# Side-chain preferences of a minibinder against a Microbacterium DF family protein

Target, a DF family (seleno)protein from Microbacterium, or possibly one domain of it: MNIELLHIAGCPSWVEAGRRVSEALREAGHDGAVLRYRLIQTEEDAAAVQFAGSPTITLNGNDLFPGSDRSDDLACRVYNTPAGLAGMPTVEQIREAITAYVD

Starting design, a 91-residue minibinder: GERIRVPFEIEKLSDDKLRIRFEFRGREYVFRYDRSQNPLPKEALPGVTAKIERVSPNRYRGSIFFPPPDPNDPRRNDPAYINALIVRQYQ

Co-folded model of the target and the binder:
């Protein structure tokens, strides 16, 4: 299982997003999974992966939250959460997405 | 009380897609917003207003005004919250 957090310098939420991914992995029973970080610096970097704005979380190279269009724009991403639009998904949203993917 | 003012620009990319740019606390943020992916209901929020003017066919400038962050609501420090306020006022 290969899990990555794709991020840009202009969207600082990646630090907390990484913590949430790690917590979600632990809650889903994937304590041994390693979260890798990928800094997207250019539109060419974004085009090489399934980037949909910062942060994007991929599992085996696929966007964990499919429904957002891929984008070469170096821009921040919004997530729809129970508390409204936010810059990252909740721990519960990530855990549920991991569980649904591996099921 | 006192409200925070954030100047912004909007570029209309298509009927459902916006590119929104603003500076907040010394940092510039660029968002892509897609109504078809993340719809927001048109709803007035207490203490939130905007002044928006169209500067060309697909471009707008303005300022969003909103209350200071509630310390117990971490969303209020999230630039995505400001983006959502702008989108609600644009619609």
């Amino acid at each position: 299982m290969n899990i990555e957090l794709l991020h840009i310098a202009g969207c600082p939420s990646w630090v907390e997003a990484g913590r949430r991914v790690s917590e979600a992995l632990r809650e889903a029973g994937h304590d041994g999974a390693v979260l890798r970080y990928r800094l997207i610096q250019t539109e060419e970097d974004a085009a090489a992966v399934q980037f949909a704005g910062s942060p994007t979380i991929t599992l085996n190279g696929n966007d964990l939250f499919p429904g957002s269009d891929r984008s070469d724009d170096l821009a921040c991403r919004v997530y729809n959460t129970p508390a409204g639009l936010a810059g990252m998904p909740t721990v519960e949203q990530i855990r549920e997405a991991i569980t649904a993917y591996v099921d | 009380g006192e409200r925070i003012r954030v100047p912004f620009e909007i570029e209309k990319l298509s009927d459902d897609k916006l590119r929104i740019r603003f500076e907040f606390r010394g940092r510039e943020y660029v968002f892509r917003y897609d109504r078809s992916q993340n719809p927001l209901p048109k709803e007035a929020l207490p203490g939130v207003t905007a002044k928006i003017e169209r500067v060309s066919p697909n471009r707008y400038r303005g300022s969003i005004f909103f209350p200071p962050p509630d310390p117990n609501d971490p969303r209020r420090n999230d630039p995505a919250y400001i983006n959502a306020l702008i989108v609600r006022q644009y619609q």

The site consisted mostly of target loop residues between Gly67 and Gly87, along with Ala9, Gly10 and the helical Pro12. Strand 3 of the starting binder ran alongside target Cys76, while its loops and helix 1 approached Leu85 and Ala86.

All structures and outcomes here are model predictions, and none was tested experimentally. Each mutant was made from, and compared with, the best design so far, called the reference.

## Strands 3 and 4

The first mutant carried K51E, at a strand 4 lysine with no stable contact with the target. The predicted effect was that binding became neither stronger nor weaker. Glu51 made no lasting contact either, which probably explains why reversing the charge mattered so little. The starting design remained the reference.

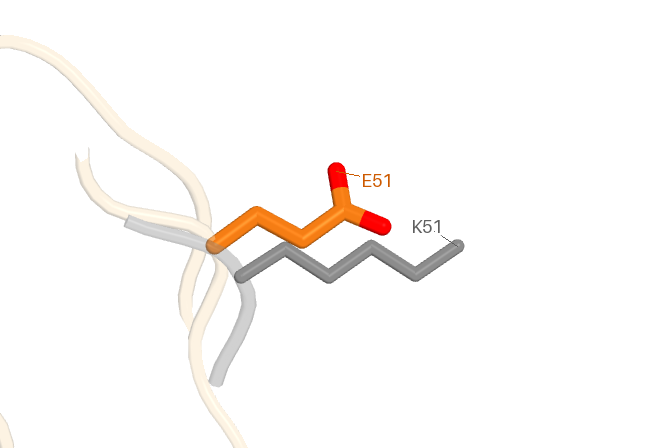
K51E, with no target residue near enough to draw; in close-ups the old side chain is gray, the new one orange and target residues blue. These views use one predicted model apiece and draw its polar contacts as dashes; the text counts only contacts that most of the models share.

E28W, Y29H and Y81W came together. Binder Glu28 had grazed target Gly10, Tyr29 had rested on Pro12, and Tyr81 in helix 1 had skimmed Leu85. The reference was predicted to be the better binder by far. The mutant could not be placed reliably on the target, so its contacts offered no explanation and no single substitution could be blamed.

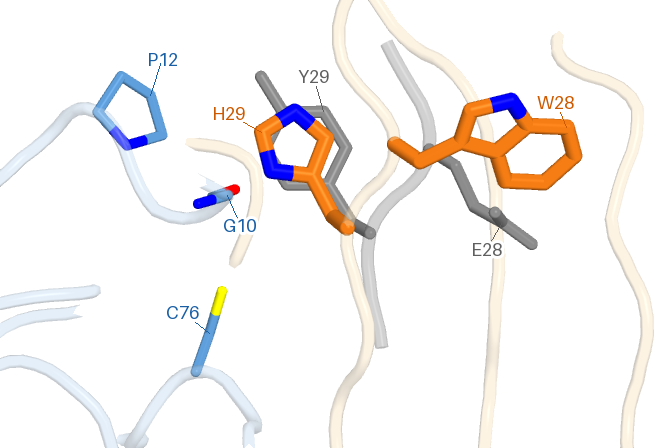
Y29H and E28W beside target Gly10, Pro12 and Cys76.

F31V and D78S altered binder Phe31, which lay against target Cys76 and Val78, and loop residue Asp78, which hydrogen-bonded to the backbone of target Gly87. Carrying them, the binder was greatly impaired in predicted binding. No dependable bound arrangement emerged. Valine may have been too small to replace the ring, although the change to serine could also have contributed.

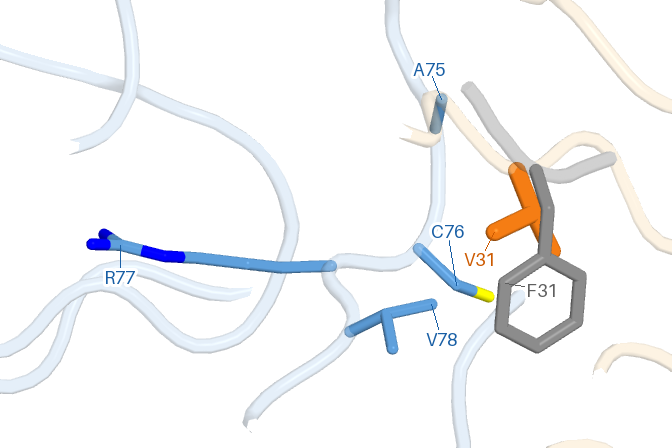
F31V with target Ala75, Cys76, Arg77 and Val78.

F31D changed the same ring, this time alongside A80F, at a helix 1 alanine touching target Ala86. Engagement with the target was expected to be severely impaired. Again the position of the binder was uncertain. A carboxylate would suit the nonpolar Cys76 and Val78 patch poorly, and phenylalanine might have crowded Ala86, but neither substitution was tried alone.

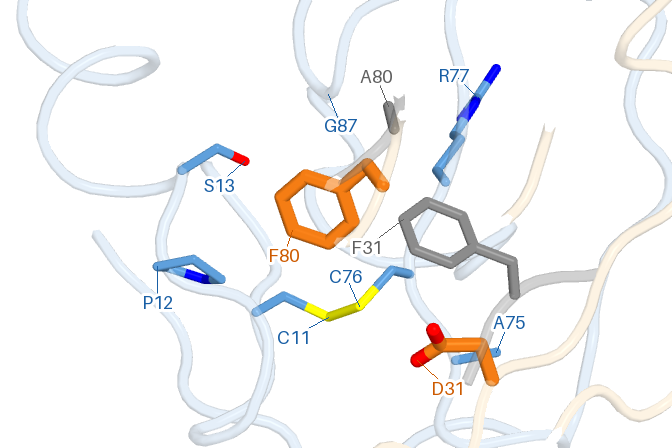
A80F and F31D, with target residues including Pro12, Cys76 and Gly87.

## The loops and helix 1

N38Q, E43Q and V87L formed the next mutant. Binder Asn38 had leaned on target Leu85, whereas Glu43 and Val87 had no persistent target partners. This variant was predicted to bind less tightly than the reference. Its placement was too doubtful to show why such conservative changes hurt, and the starting design was retained.

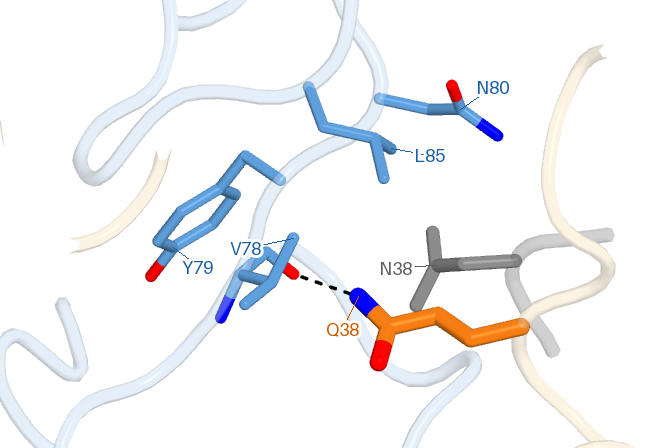
N38Q near target Val78, Tyr79, Asn80 and Leu85.

P39E, R75A and A80V were then combined. Binder Pro39 had made no regular contact, Arg75 had touched target Ala83 and hydrogen-bonded to its backbone, and Ala80 had met Ala86. The variant was predicted to bind far better and became the reference.

Binder Val80 now reached target Val78 and Leu85 as well as Ala86, Glu39 brushed Asn80 and Leu85, and Ala75 stayed clear of the target. Binder Tyr33 also met target Val78, and Gln37 formed a backbone hydrogen bond to Asn80. Binder Leu40 and Ala84 lost their packing with Leu85, and Asp78 its bond to Gly87. Valine plausibly filled the nonpolar patch better, while removing proline may have freed the loop backbone, but the credit belonged to the set.

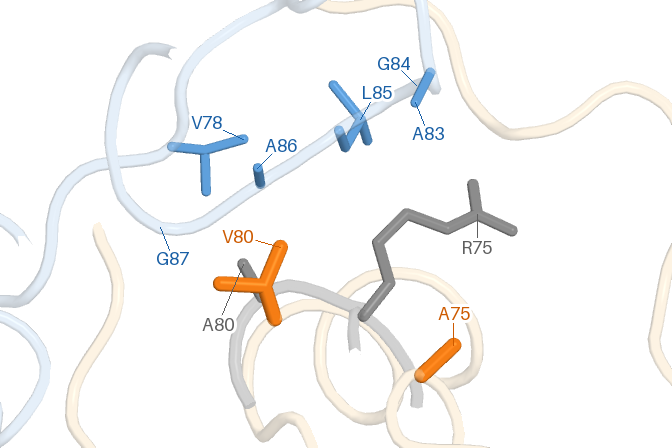
A80V and R75A, with target residues including Val78, Ala83, Leu85 and Ala86.

## Around target Asp73, Val78 and Leu85

R32Q replaced a strand 3 arginine that lay against target Asp73 and formed a salt bridge with it, besides hydrogen-bonding to Ser71 and pairing backbones with Cys76. The predicted effect was much weaker binding. Gln32 kept the bonds to Ser71 and Cys76 but lost Asp73. Since the substitution came alone, it suggested that a long, positive side chain mattered here and that neutral hydrogen bonding could not stand in for it.

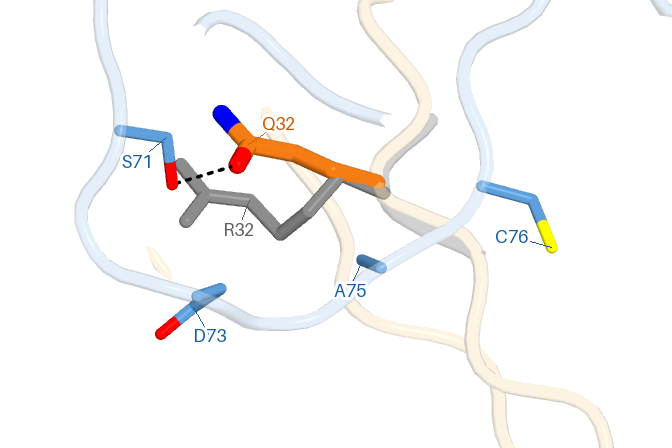
R32Q with target Ser71, Asp73, Ala75 and Cys76.

N83L changed a helix 1 asparagine that only just reached target Val78. The reference was outperformed in predicted binding, and this mutant took its place. Leu83 touched Val78 just as lightly. Binder Arg32 exchanged its hydrogen bond to Ser71 for packing, and Tyr33 came off Val78. These shifts did not explain the gain, though leucine generally favors a helix more than asparagine does and may have suited the nonpolar neighbor.

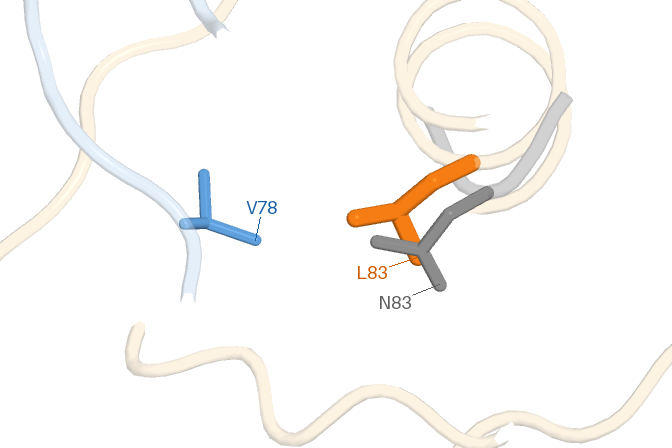
N83L next to target Val78.

Y29A, Q37I and A84F followed. Binder Tyr29 had lightly touched target Gly10, Pro12 and Cys76, Gln37 had made the backbone hydrogen bond to Asn80, and Ala84 had grazed Leu85. With these substitutions, modelled binding was heavily impaired. Ala29 and Phe84 found no stable partners, and Ile37 lay against Ser68 instead of bonding to Asn80. Binder Arg27 left Pro12, and Arg32 lost its backbone pairing with Cys76, suggesting that strand 3 had loosened from the target.

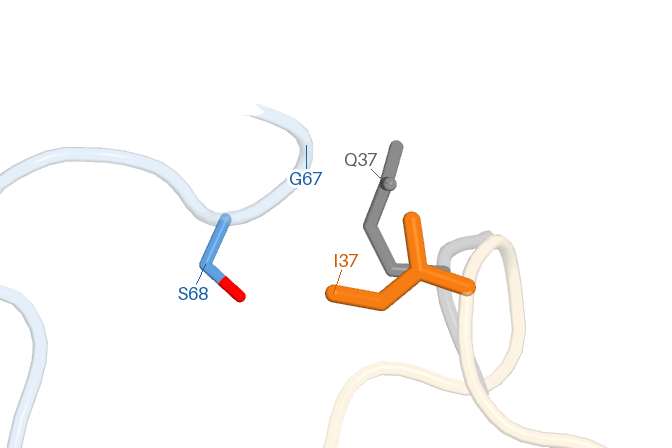
Q37I with target Gly67 and Ser68.

Y33K on its own exchanged a strand 3 tyrosine in marginal contact with target Leu85. The binder's engagement was expected to be sharply impaired. Lys33 still skimmed Leu85, but binder Gln37 lost its bond to Asn80 and Arg32 its packing with Ala75. The tyrosine may have supported the neighboring loop, or a charge may have been unwelcome beside a nonpolar surface.

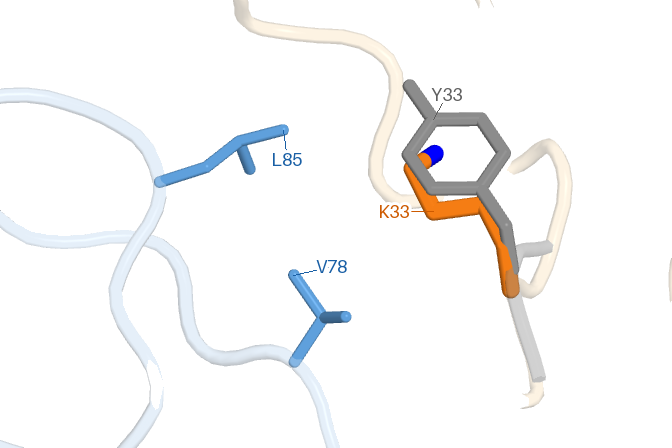
Y33K near target Val78 and Leu85.

N38L, G47P and V80A arrived as a set. Binder Asn38 had sat against target Val78, Gly47 had no steady partner, and Val80 had covered Leu85 and Ala86. The variant was computed to bind less tightly and was set aside. Leu38 reached both Val78 and Leu85, Pro47 remained out of contact, and Ala80 kept only Ala86. The smaller footprint at position 80 was consistent with a preference for valine, although either loop substitution might have been responsible.

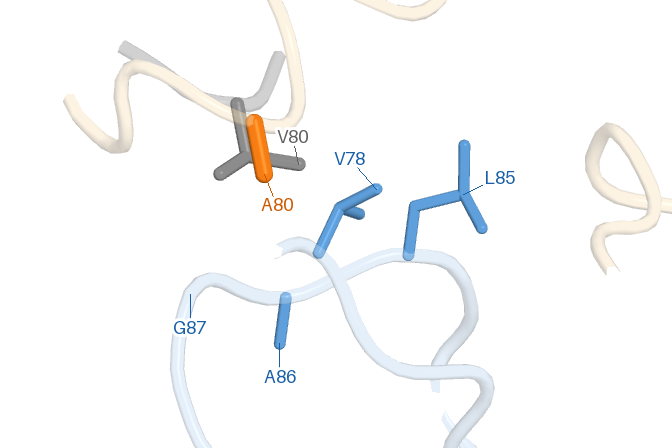
V80A with target Val78, Leu85, Ala86 and Gly87.

## Strand 2 and the loop after strand 3

K17L replaced a strand 2 lysine that formed a salt bridge with target Asp69. The variant was predicted to bind worse. Leu17 made no lasting contact, and binder Arg27 slipped off Pro12. New contacts, including Tyr33 with target Leu85 and Gln37 with Ser68, apparently did not make up for the missing charge pair.

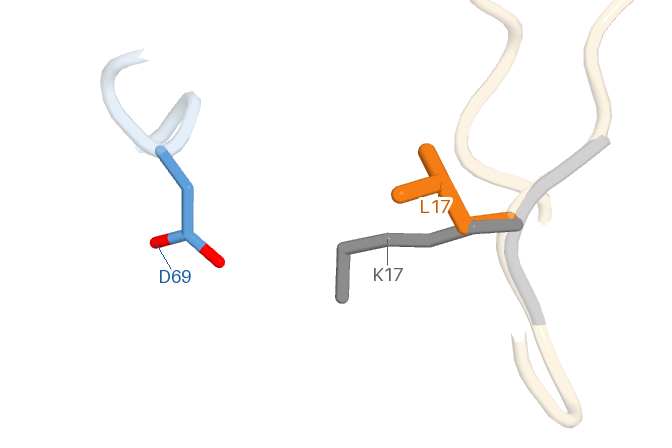
K17L and target Asp69.

Y33F, E39H and L83H were tested together. Binder Tyr33 and Leu83 had lightly touched target Leu85 and Val78, respectively, and Glu39 had by now a backbone hydrogen bond to Asn80. The computed effect was weaker binding, so the reference stood. Phe33 lost touch with the target, while His39 kept the backbone bond and His83 pressed more closely on Val78. Closer contact at position 83 was therefore no guarantee of a gain, and the contacts left the cause unclear.

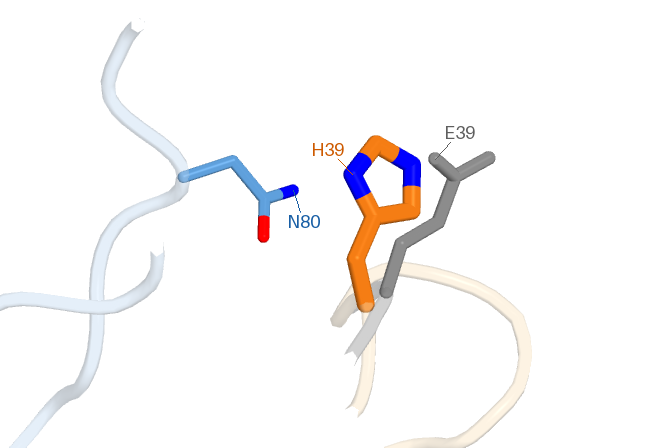
E39H beside target Asn80.

E43P and F66P put prolines at binder loop positions that had no consistent target contact. The reference was predicted to be outperformed, and both substitutions were carried forward. Neither proline made a stable contact, but binder Asn38 gained a hydrogen bond to the backbone of target Val78, and Glu39 settled against Asn80. Arg32 traded packing with Ser71 and Ala75 for a hydrogen bond to Ser71. Proline restricts the backbone, so one or both may have steadied the loops in a useful shape.

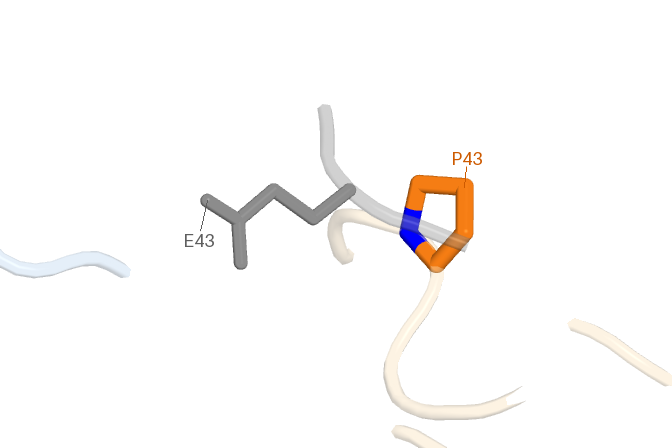
E43P, with no target residue close enough to be shown.

R19Y and Y33F changed a strand 2 arginine that was salt-bridged to target Asp73 and the tyrosine at the edge of Leu85. Relative to the new reference, predicted binding was impaired. Tyr19 lay against Asp73 and hydrogen-bonded to it, and Phe33 rested on Leu85. However, binder Arg32 lost its own salt bridge to Asp73, and Glu39 lost its bond to the Leu85 backbone. The loss of charge pairing was a plausible cause, though Y33F could not be excluded.

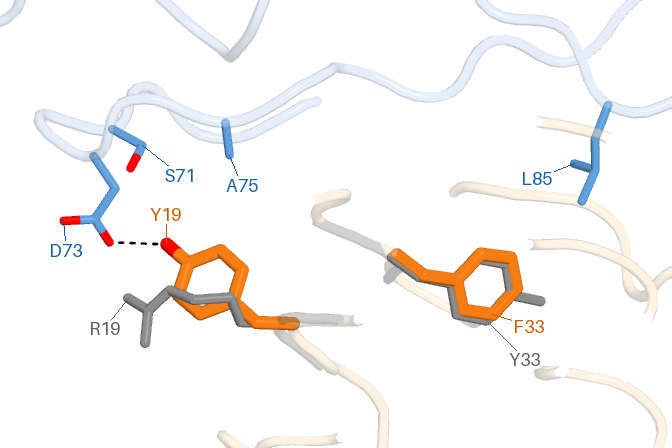
R19Y and Y33F with target Ser71, Asp73, Ala75 and Leu85.

F31I, R32W and L83Y altered the binder's ring against target Cys76 and Val78, its arginine bonded to Ser71, Asp73 and Cys76, and its leucine near Val78. Engagement was expected to be badly impaired. No trustworthy complex was obtained. Tryptophan could not have supplied the charge that R32Q had pointed to, but the other substitutions may have added to the loss.

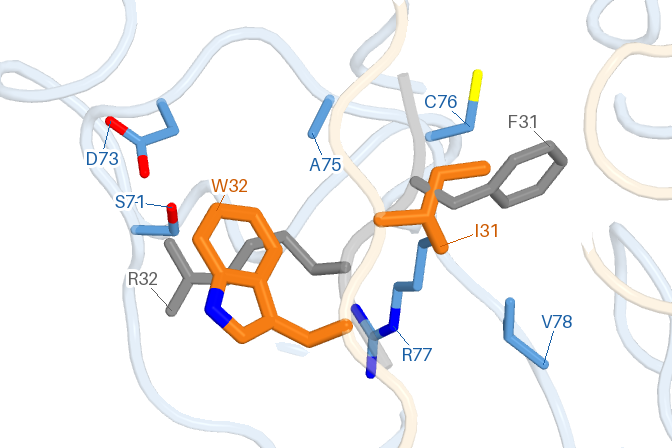
R32W and F31I, with target residues including Asp73, Cys76 and Val78.

K17E, Q37S and E39P made up another mutant. Binder Lys17 had paired with target Asp69, and Gln37 had touched Gly67. Gln37 and Glu39 both had backbone hydrogen bonds to Asn80, and Glu39 also lay along Asn80, Gly84 and Leu85, bonding to the Leu85 backbone. The variant was predicted to bind less tightly. Glu17 and Pro39 had no steady contacts, and Ser37 only brushed Gly67 and Asn80. Binder Asn38 shifted its bond from Val78 to Asn80. Glutamate could not pair with Asp69, and proline lacks a backbone NH, so either might have contributed.

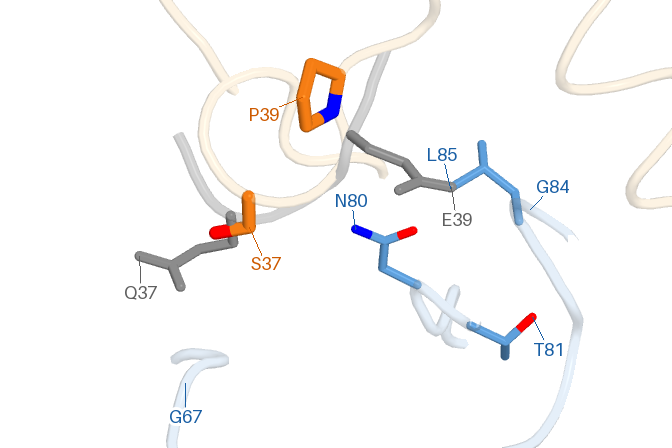
E39P and Q37S, with target residues including Gly67, Asn80, Gly84 and Leu85.

K17G, P41I and L83I changed the binder's partner for target Asp69, a loop proline resting on Leu85, and the leucine near Val78. This variant was computed to bind worse and was not kept. Gly17 and Ile41 made no stable contact, while Ile83 still grazed Val78. Binder Lys42 reached target Ala83 and Gly84, but Gln37 and Asn38 lost their bonds to Asn80 and Val78. The loop appeared to have moved, and the missing salt bridge probably added to the cost.

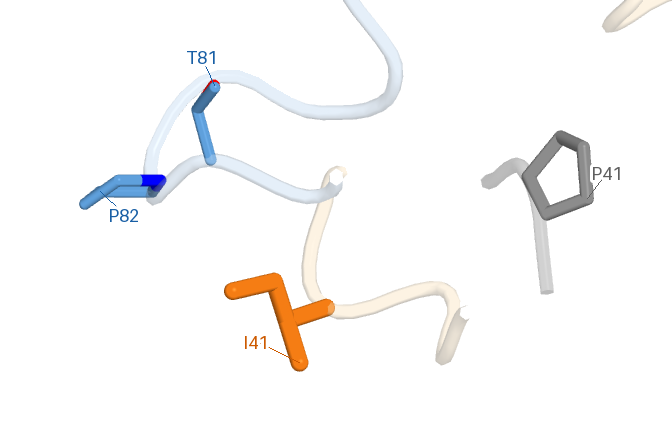
P41I near target Thr81 and Pro82, with the old binder overlaid on the new pose.

## The resulting interface

The best design carried P39E, R75A, A80V, N83L, E43P and F66P. It was predicted to bind far better than the starting design, and its interface was modelled with confidence.

Final sequence: GERIRVPFEIEKLSDDKLRIRFEFRGREYVFRYDRSQNELPKPALPGVTAKIERVSPNRYRGSIFPPPPDPNDPARNDPVYILALIVRQYQ

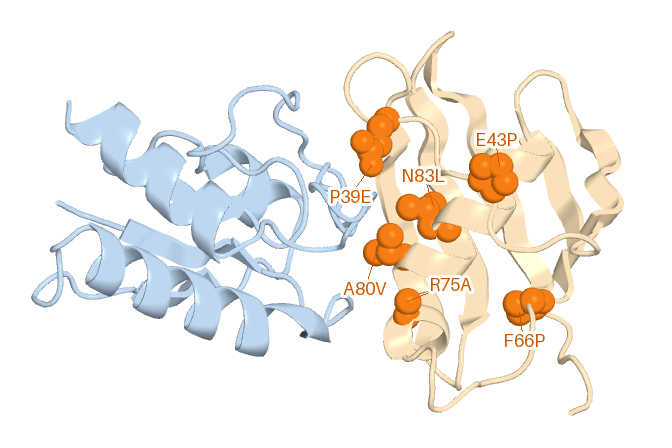
The whole final complex, with the target pale blue, the binder pale orange and side chains that differ from the start as orange spheres.

The predictions favored positive side chains facing the target's aspartates: Lys17 for Asp69, and Arg32 and probably Arg19 for Asp73. In strand 3, they favored backbone pairing of Val30 and Arg32 with target Cys76, and the large nonpolar Phe31 against Cys76 and Val78, although Phe31 was only ever replaced in combinations.

The preferred binder loop used Gln37, Asn38 and Glu39 to hydrogen-bond along target Val78, Asn80 and Leu85, with Pro41 against Leu85 and prolines at positions 43 and 66 away from the target. In helix 1, the preference was for modest nonpolar side chains, with Val80 over target Leu85 and Ala86, and Leu83 near target Val78.

The predictions argued against removing the positive charges, putting lysine in place of Tyr33 and, less certainly, shrinking Phe31 or Val80 or replacing Glu39 with proline.